The binder covered a surface of a bacterial DUF5615 domain-containing protein made up of the strand at the end of the chain, the loop leading into it, and parts of the neighboring helices. This surface offered backbone groups for strand pairing and a mix of hydrophobic and charged side chains.

Target sequence: MKLLFDENISYRVAKKLEPVTECLHVSRSGLKMPAKDAQIWNFAKKNNYIIVTFDEDFEDMSNLYGFPPKVILLRFGNSSTQELVEKLTFKLPEIKQFYDSEVYGLLEMF

Starting design, a 71-residue minibinder: MRIVGVEFSVERSEETGRYIVRAHPIKEDEDTGRVYIDLRYTRVASSPAEAAAALELMKAFMARVAAEEAQ

Folding the sequences together gives this model.
């Protein structure tokens, strides 16, 4: 499975998750930074990434357009890099089920 | 903790006219007995018939997840 972290998530989160899952921070995508939401959406769709974000604009896009791409919306409060890595690592089995399924397009984590 | 149920909903978005079909597993903290939700799954559908079909797929998926977790 492949995770794309938007610019509002620290690049260090992506670096710490690389050993356990394929992931990319949007700053390393080749898109001109700062990237517009539509550019991130289309990049994730083309390259089969799940967008991981705190930004409800991607929830709005998912509810309007469906999937692909799939979106993980993080609804918990501000987290340190380490806390976010731990939360995502703990939920990797559920994220993999979500990635592999054709049933859901949006997963909210609280 | 463990999954003790799954709640499903279908709502029509007044902004888009699309149907928002959701599922959220209900979990129990075995130490405290508190029930809580930490994940919510969503699929969008374009018609009532598509929403009903989506709901049935979600029920089947969640039943499988709950059965696997009980083992």
């Amino acid at each position: 499975m492949k995770l794309l972290f938007d610019e509002n998530i620290s690049y260090r989160v992506a670096k710490k998750l690389e050993p356990v899952t394929e992931c990319l921070h949007v700053s390393r995508s080749g898109l001109k930074m700062p990237a517009k939401d539509a550019q991130i959406w289309n990049f994730a769709k083309k390259n089969n990434y799940i967008i991981v974000t705190f930004d409800e604009d991607f929830e709005d896009m998912s509810n309007l357009y469906g999937f692909p791409p799939k979106v993980i919306l993080l609804r918990f409060g501000n987290s340190s890099t380490q806390e976010l890595v731990e939360k995502l690592t703990f939920k990797l089995p559920e994220i993999k089920q979500f990635y592999d399924s054709e049933v859901y397009g949006l997963l909210e984590m609280f | 903790m463990r999954i003790v149920g799954v709640e499903f909903s279908v709502e029509r978005s007044e902004e888009t006219g699309r149907y928002i079909v959701r599922a959220h597993p209900i979990k129990e903290d075995e130490d405290t007995g508190r029930v809580y939700i930490d994940l919510r799954y969503t699929r969008v559908a374009s018609s009532p018939a598509e929403a009903a079909a989506a709901l049935e797929l979600m029920k089947a998926f969640m039943a499988r997840v709950a059965a696997e977790e009980a083992q």

All structures and changes in binding described here came from computation, not from measurement.

In the starting model, the binder's fourth strand ran alongside target residues Gly105 to Met109. Its second strand met the target's Asn63 and Leu64, and its helix lay against the target's Val103 and Tyr104. Each mutant was made from, and compared with, the best design up to that point, called the baseline.

The first mutant combined R40Y and R43L, and the modelled interface deteriorated sharply. On the binder's fourth strand, Tyr40 lost the arginine's salt bridge to target Glu108, which binder Arg22 took over. Arg43 had rested against the target's Phe67, Val103 and Tyr104 and hydrogen-bonded to the backbone of Glu102 and Val103, whereas Leu43 merely leaned on Val103. This mutant alone could not show which edit was responsible.

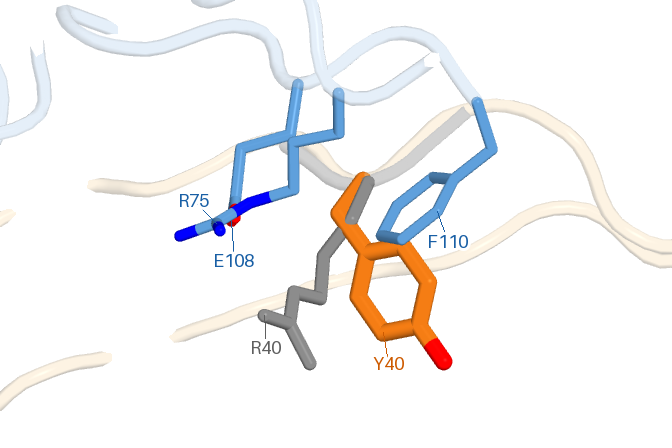
R40Y near target Arg75, Glu108 and Phe110, with the old side chain in gray, the new one in orange and target residues in blue. Only one of the repeated predictions is pictured each time, with dashes for its possible hydrogen bonds; the description keeps to bonds found in a majority of the models.

D38S, in the loop before that strand, was predicted to weaken binding. Serine kept the backbone hydrogen bond to target Phe110, but the salt bridge with target Lys91 became an ordinary hydrogen bond. A neutral hydroxyl was probably a poorer partner for lysine than a carboxylate.

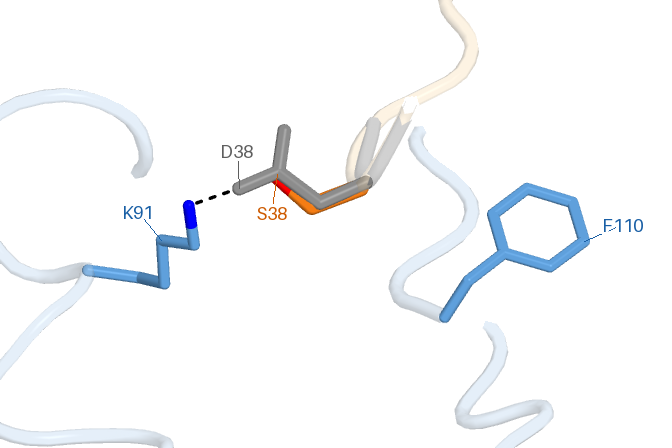
D38S beside target Lys91 and Phe110.

R40Y alone left the modelled interface about as good as before. Tyrosine preserved the backbone bond to target Glu108 and the contacts with Glu108 and Phe110. The lost salt bridge may have been offset by relief from the like charge of target Arg75, and by binder Arg22 again pairing with Glu108. This pointed to R43L as the likely cause of the first mutant's decline.

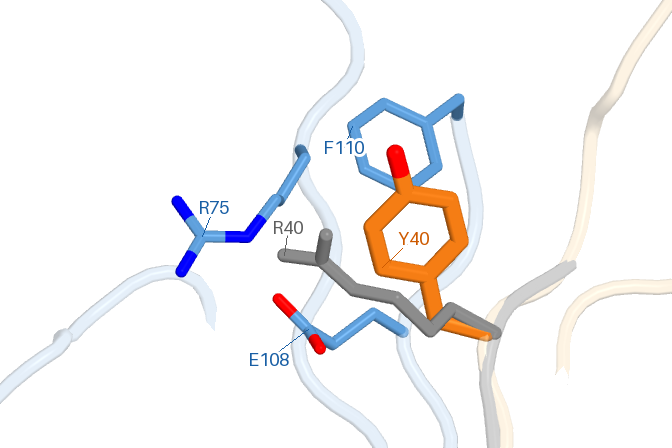
R40Y with target Arg75, Glu108 and Phe110.

With T42W, predicted binding weakened greatly. Binder Thr42 had sat within the paired strand, bonding through its backbone to target Gly105 and Leu106 and resting on Leu106. The mutant could not be placed reliably on the target, so its contacts were unknown, but the indole ring was plausibly too large for this site.

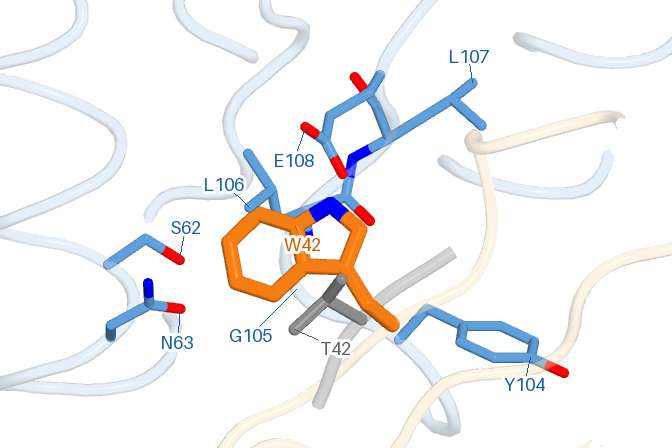
T42W laid onto the earlier design's pose, among target Ser62, Asn63 and Tyr104 to Glu108.

Pairing T42I with M62Q made little difference to predicted binding. Ile42, branched like threonine, maintained the strand pairing and also reached target Glu108. In the binder's helix, Gln62 hydrogen-bonded to target Tyr104, which methionine had only grazed. These additions brought no net benefit, and the starting design remained the baseline.

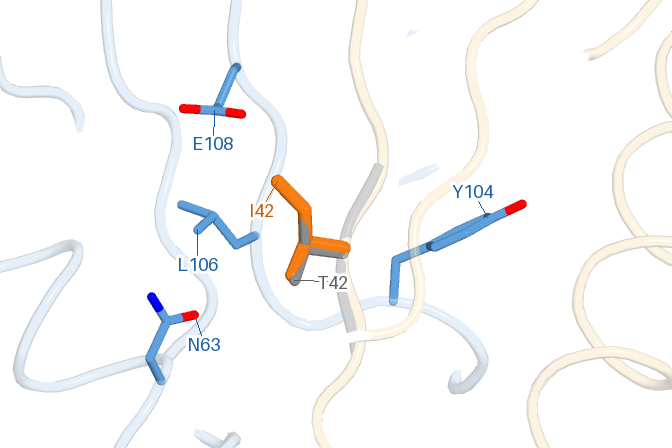
T42I among target Asn63, Tyr104, Leu106 and Glu108.

A23G, in the binder's second strand, improved the modelled interface and was carried forward. Neither alanine nor glycine made a consistent contact with the target, so the contacts did not explain the gain.

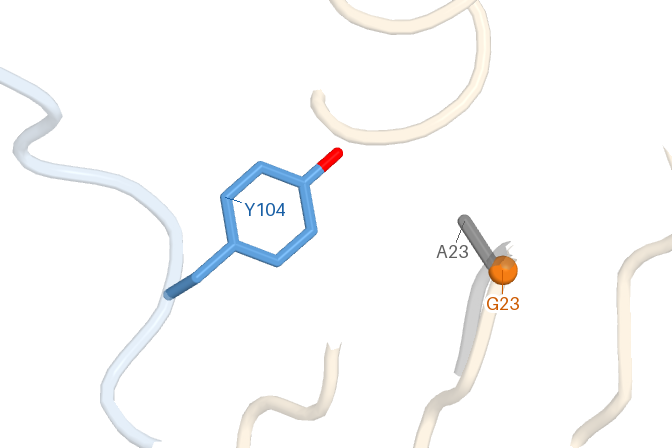
A23G shown with target Tyr104.

R18K and R43A together were predicted to strengthen binding, and both joined the baseline. Lys18 gave up a hydrogen bond to the backbone of target Leu64 and only brushed that helix. Ala43 lost the arginine's contact with target Phe67 and its bonds to the target loop, but lay against both Val103 and Tyr104, the latter no longer a contact of Arg43 after A23G. Binder Tyr41 also gained target Phe98, and binder Phe61 gained target Gln97. A small residue at 43 may have let the surfaces settle closer, though neither edit was tested alone.

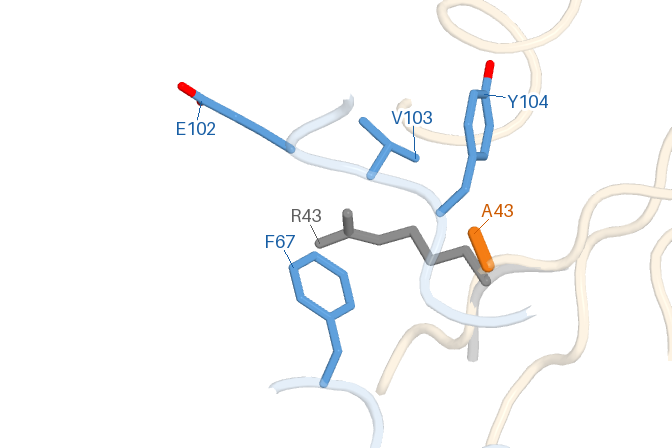
R43A near target Phe67, Glu102, Val103 and Tyr104.

Predicted binding held steady with R40I, which was not kept. Isoleucine retained the backbone bond to target Glu108 and still lay against Glu108 and Phe110, although binder Ile37 slipped off Phe110. As with tyrosine, losing the salt bridge and losing the repulsion from target Arg75 may have roughly cancelled.

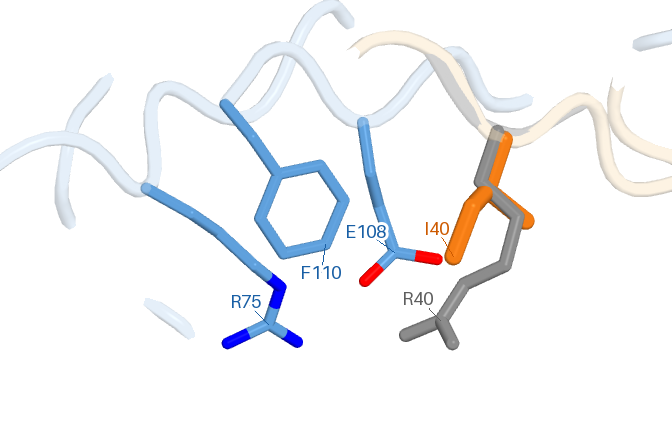
R40I beside target Arg75, Glu108 and Phe110.

When D38N was combined with L39S, the modelled interface deteriorated. Asn38 lacked the salt bridge to target Lys91. Leu39 had nestled among the target's Lys91, Glu94, Leu107 and Met109, whereas Ser39 offered just a hydrogen bond to Glu94. Binder Lys27 and Tyr41 also engaged Glu94, but these contacts apparently could not replace the lost charge pair and hydrophobic packing.

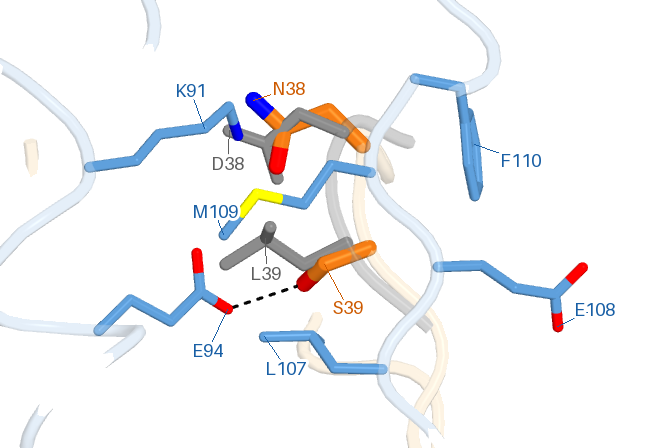
L39S and D38N with target Lys91, Glu94 and Leu107 to Phe110.

A mutant carrying L39A and E68S was predicted to bind more weakly. Ala39 only skimmed the patch that leucine had filled, and binder Asp38 now lay near the like charge of target Glu94. Position 68, in the binder's helix, made only glancing contact with target Gln97 before and after, so the shortened side chain at 39 was the likelier cause.

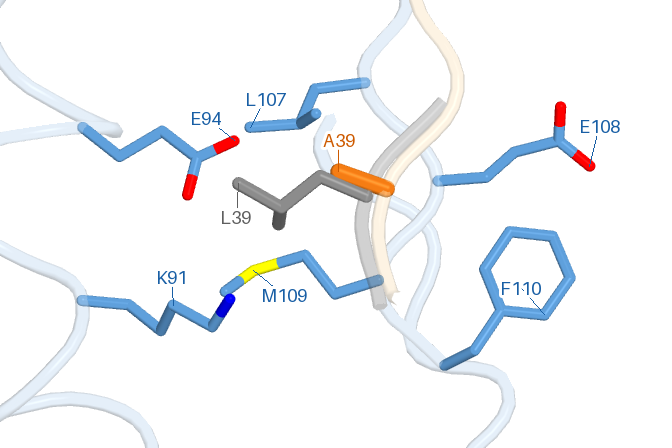
L39A facing target Lys91, Glu94, Leu107 and Met109.

R22K with L39G made the modelled interface deteriorate severely. Lys22, on the second strand, formed a salt bridge with target Glu108, but Gly39 had no side chain to set against target Leu107 and Met109. Glycine also tends to loosen a strand. Although Leu39 was never edited alone, the declines with serine, alanine and glycine suggested that it was a hydrophobic anchor.

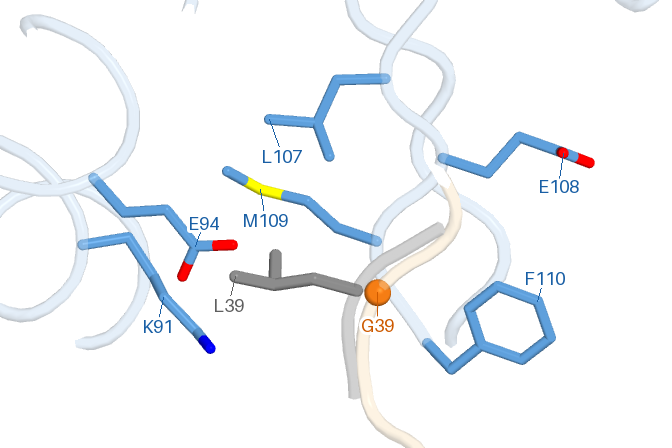
L39G near target Lys91, Glu94, Leu107 and Met109.

I20W, on the binder's second strand, weakened predicted binding. Tryptophan rested on target Asn63 as isoleucine had, but binder Thr16 lost touch with target Leu64, and binder Ile37 with target Phe110. The larger ring may have nudged the binder away from the target's helix.

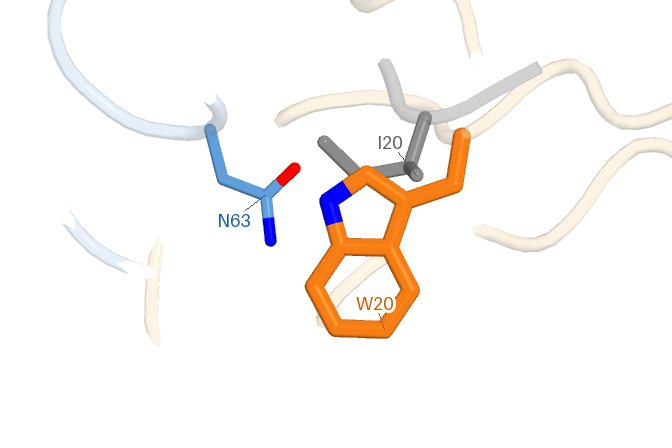
I20W next to target Asn63.

The combination of K18Q and A43Y was predicted to weaken binding substantially. Gln18, like lysine, scarcely met target Asn63 and Leu64. Tyr43 reached target Phe67 and kept Val103 but lost Tyr104, while binder Thr16 left target Leu64. Leu43 had lost Tyr104 too, suggesting that branched or ring-shaped bulk fitted here less well than alanine or a flexible arginine, though K18Q could have contributed.

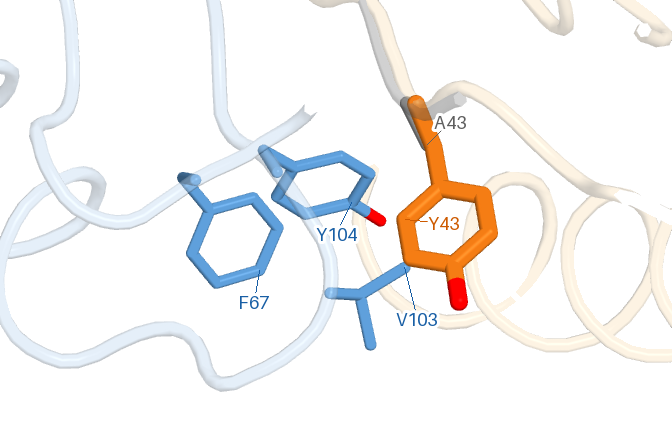
A43Y among target Phe67, Val103 and Tyr104.

After T42N, the modelled interface was neither better nor worse, and the baseline stood. Asparagine kept the backbone bonds to target Gly105 and Leu106 and added a hydrogen bond to target Glu108. Position 42 thus seemed to work mainly through its backbone, accepting polar or nonpolar side chains of modest size.

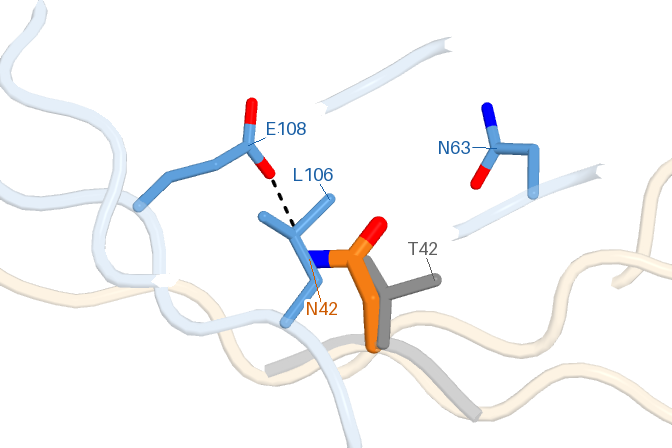
T42N with target Asn63, Leu106 and Glu108.

R40M left predicted binding essentially unchanged. Methionine shed both the attraction to target Glu108 and the repulsion from target Arg75, while preserving the backbone bond and the packing against Glu108 and Phe110. Once more, a charge at this binder position appeared dispensable.

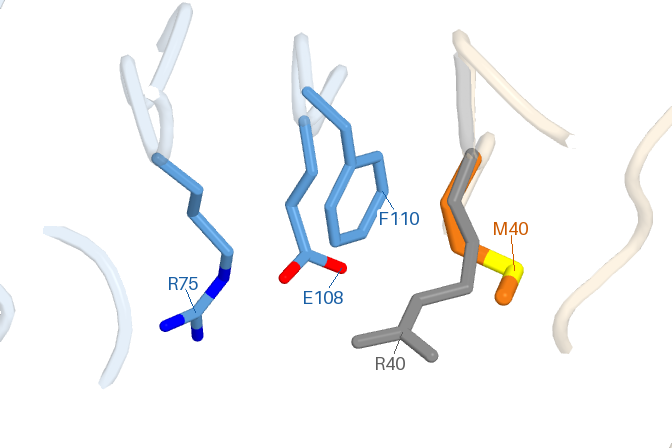
R40M near target Arg75, Glu108 and Phe110.

D38S returned alongside M58A, and predicted binding stayed level with the baseline. Ser38 again traded the salt bridge with target Lys91 for a hydrogen bond. In the binder's helix, Ala58 still touched target Tyr104 but lost a backbone hydrogen bond to it, while Phe61 gained target Ser101 and Met62 gained Tyr104. Since D38S alone had been harmful, the smaller residue at 58 may have compensated, although the baseline had also changed in between. Neither edit was kept.

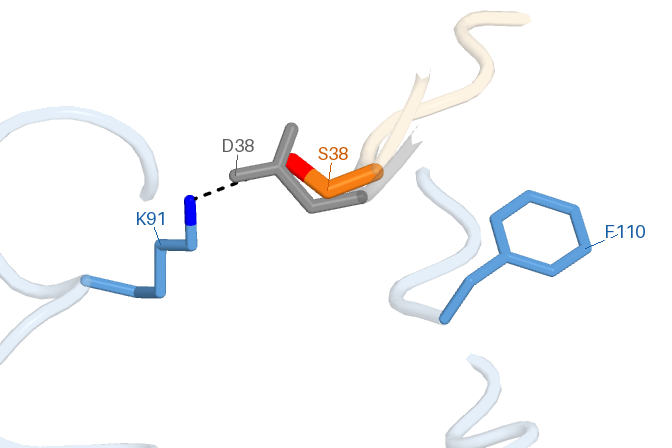
D38S with target Lys91 and Phe110.

With R40V and Y41L, the modelled interface deteriorated. Val40 made the same contacts as the other replacements at that position. Leu41 touched the target's Phe98, Tyr104 and Leu107 just as tyrosine had, but binder Leu39 lost target Met109 and binder Ile37 lost target Phe110. Given the tolerance at 40, leucine may have filled this largely aromatic site less well than a flat ring, though the edits were not separated.

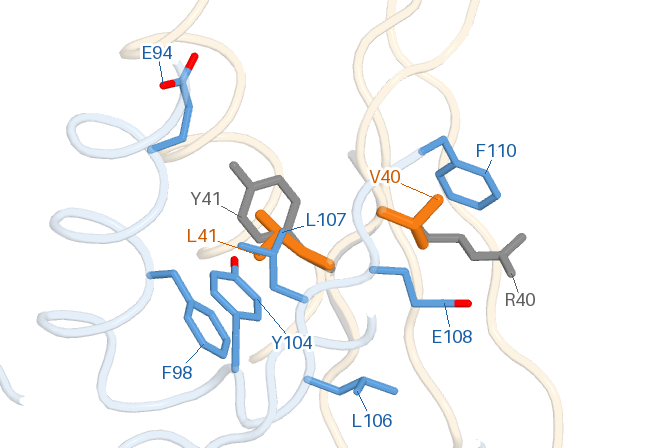
R40V and Y41L among target Phe98, Tyr104, Leu107, Glu108 and Phe110.

M58G and F61Y, both in the binder's helix, were predicted to strengthen binding greatly, and this mutant became the baseline. Tyr61 kept the phenylalanine's contacts with target Gln97 and Tyr104, added Ser101, and hydrogen-bonded to the backbone of target Gln97 and Phe98. Gly58 hardly reached the target, but binder Met62 now lay against Tyr104. Removing the methionine at 58 may have let the helix settle so that the new hydroxyl could meet the target's backbone, but the gain could only be assigned to the pair.

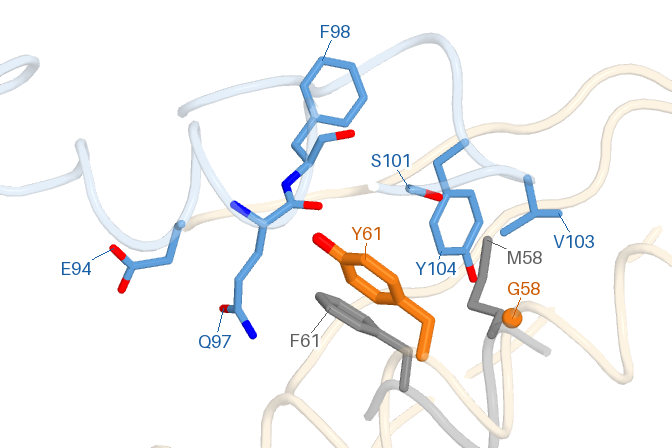
F61Y and M58G near target Gln97, Phe98, Ser101, Val103 and Tyr104.

I37V together with L57R had no appreciable effect on predicted binding, and neither was adopted. In the binder's loop, Val37 grazed target Phe110 as isoleucine had. In its helix, Arg57 maintained the contact with target Val103 and added a salt bridge to target Glu102 and a hydrogen bond to that residue's backbone. Charged groups must shed water to pair, which may explain why these contacts yielded so little.

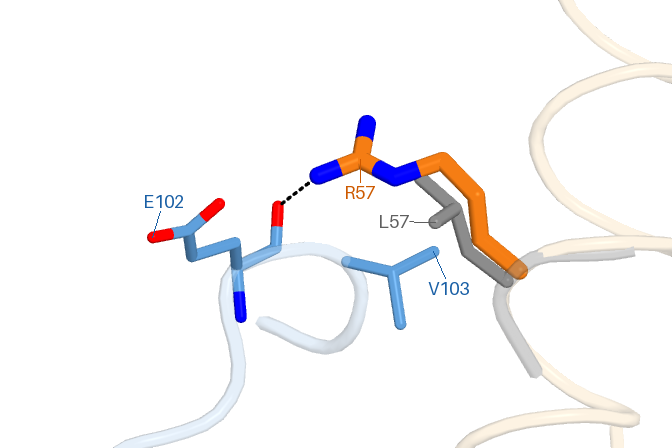
L57R beside target Glu102 and Val103.

The best design overall carried R18K, A23G, R43A, M58G and F61Y. Its interface was modelled with confidence, and it was predicted to bind far more strongly than the starting design.

Final sequence: MRIVGVEFSVERSEETGKYIVRGHPIKEDEDTGRVYIDLRYTAVASSPAEAAAALELGKAYMARVAAEEAQ

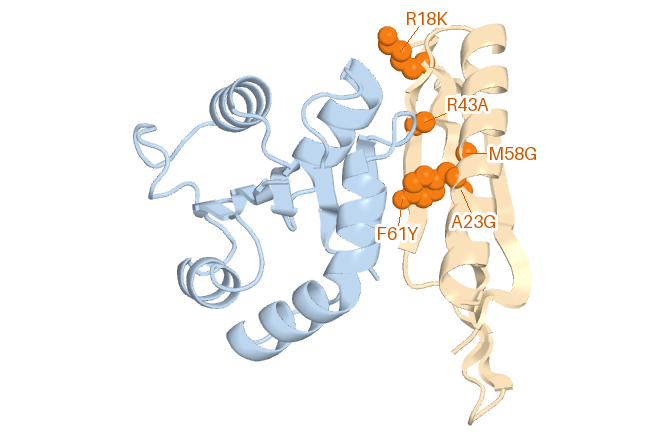
The whole final complex, with the target in pale blue, the binder in pale orange and the side chains that differ from the start as orange spheres.

Taken together, the predictions favored a binder whose backbone at positions 38, 40 and 42 paired with the target from Gly105 to Phe110. Along that stretch they preferred aspartate at 38 for target Lys91, leucine at 39 for target Leu107 and Met109, and probably an aromatic ring at 41 for target Phe98 and Tyr104. Alanine appeared to suit position 43, against target Val103 and Tyr104. Position 40 accepted varied side chains, and 42 accepted modest ones. In the helix, the favored combination was a tyrosine at 61, able to bond to the target's backbone, with glycine at 58. Glycine at 23 also helped, for reasons the contacts did not reveal.

The predictions argued against tryptophan at binder positions 20 and 42 and, on the evidence of paired edits, against small residues at 39 and leucine or tyrosine at 43. Mutants that added polar contacts from positions 42, 57 or 62 gained nothing overall, so a close fit around the paired strand and the target's Tyr104 seemed to matter more than extra bonds alone.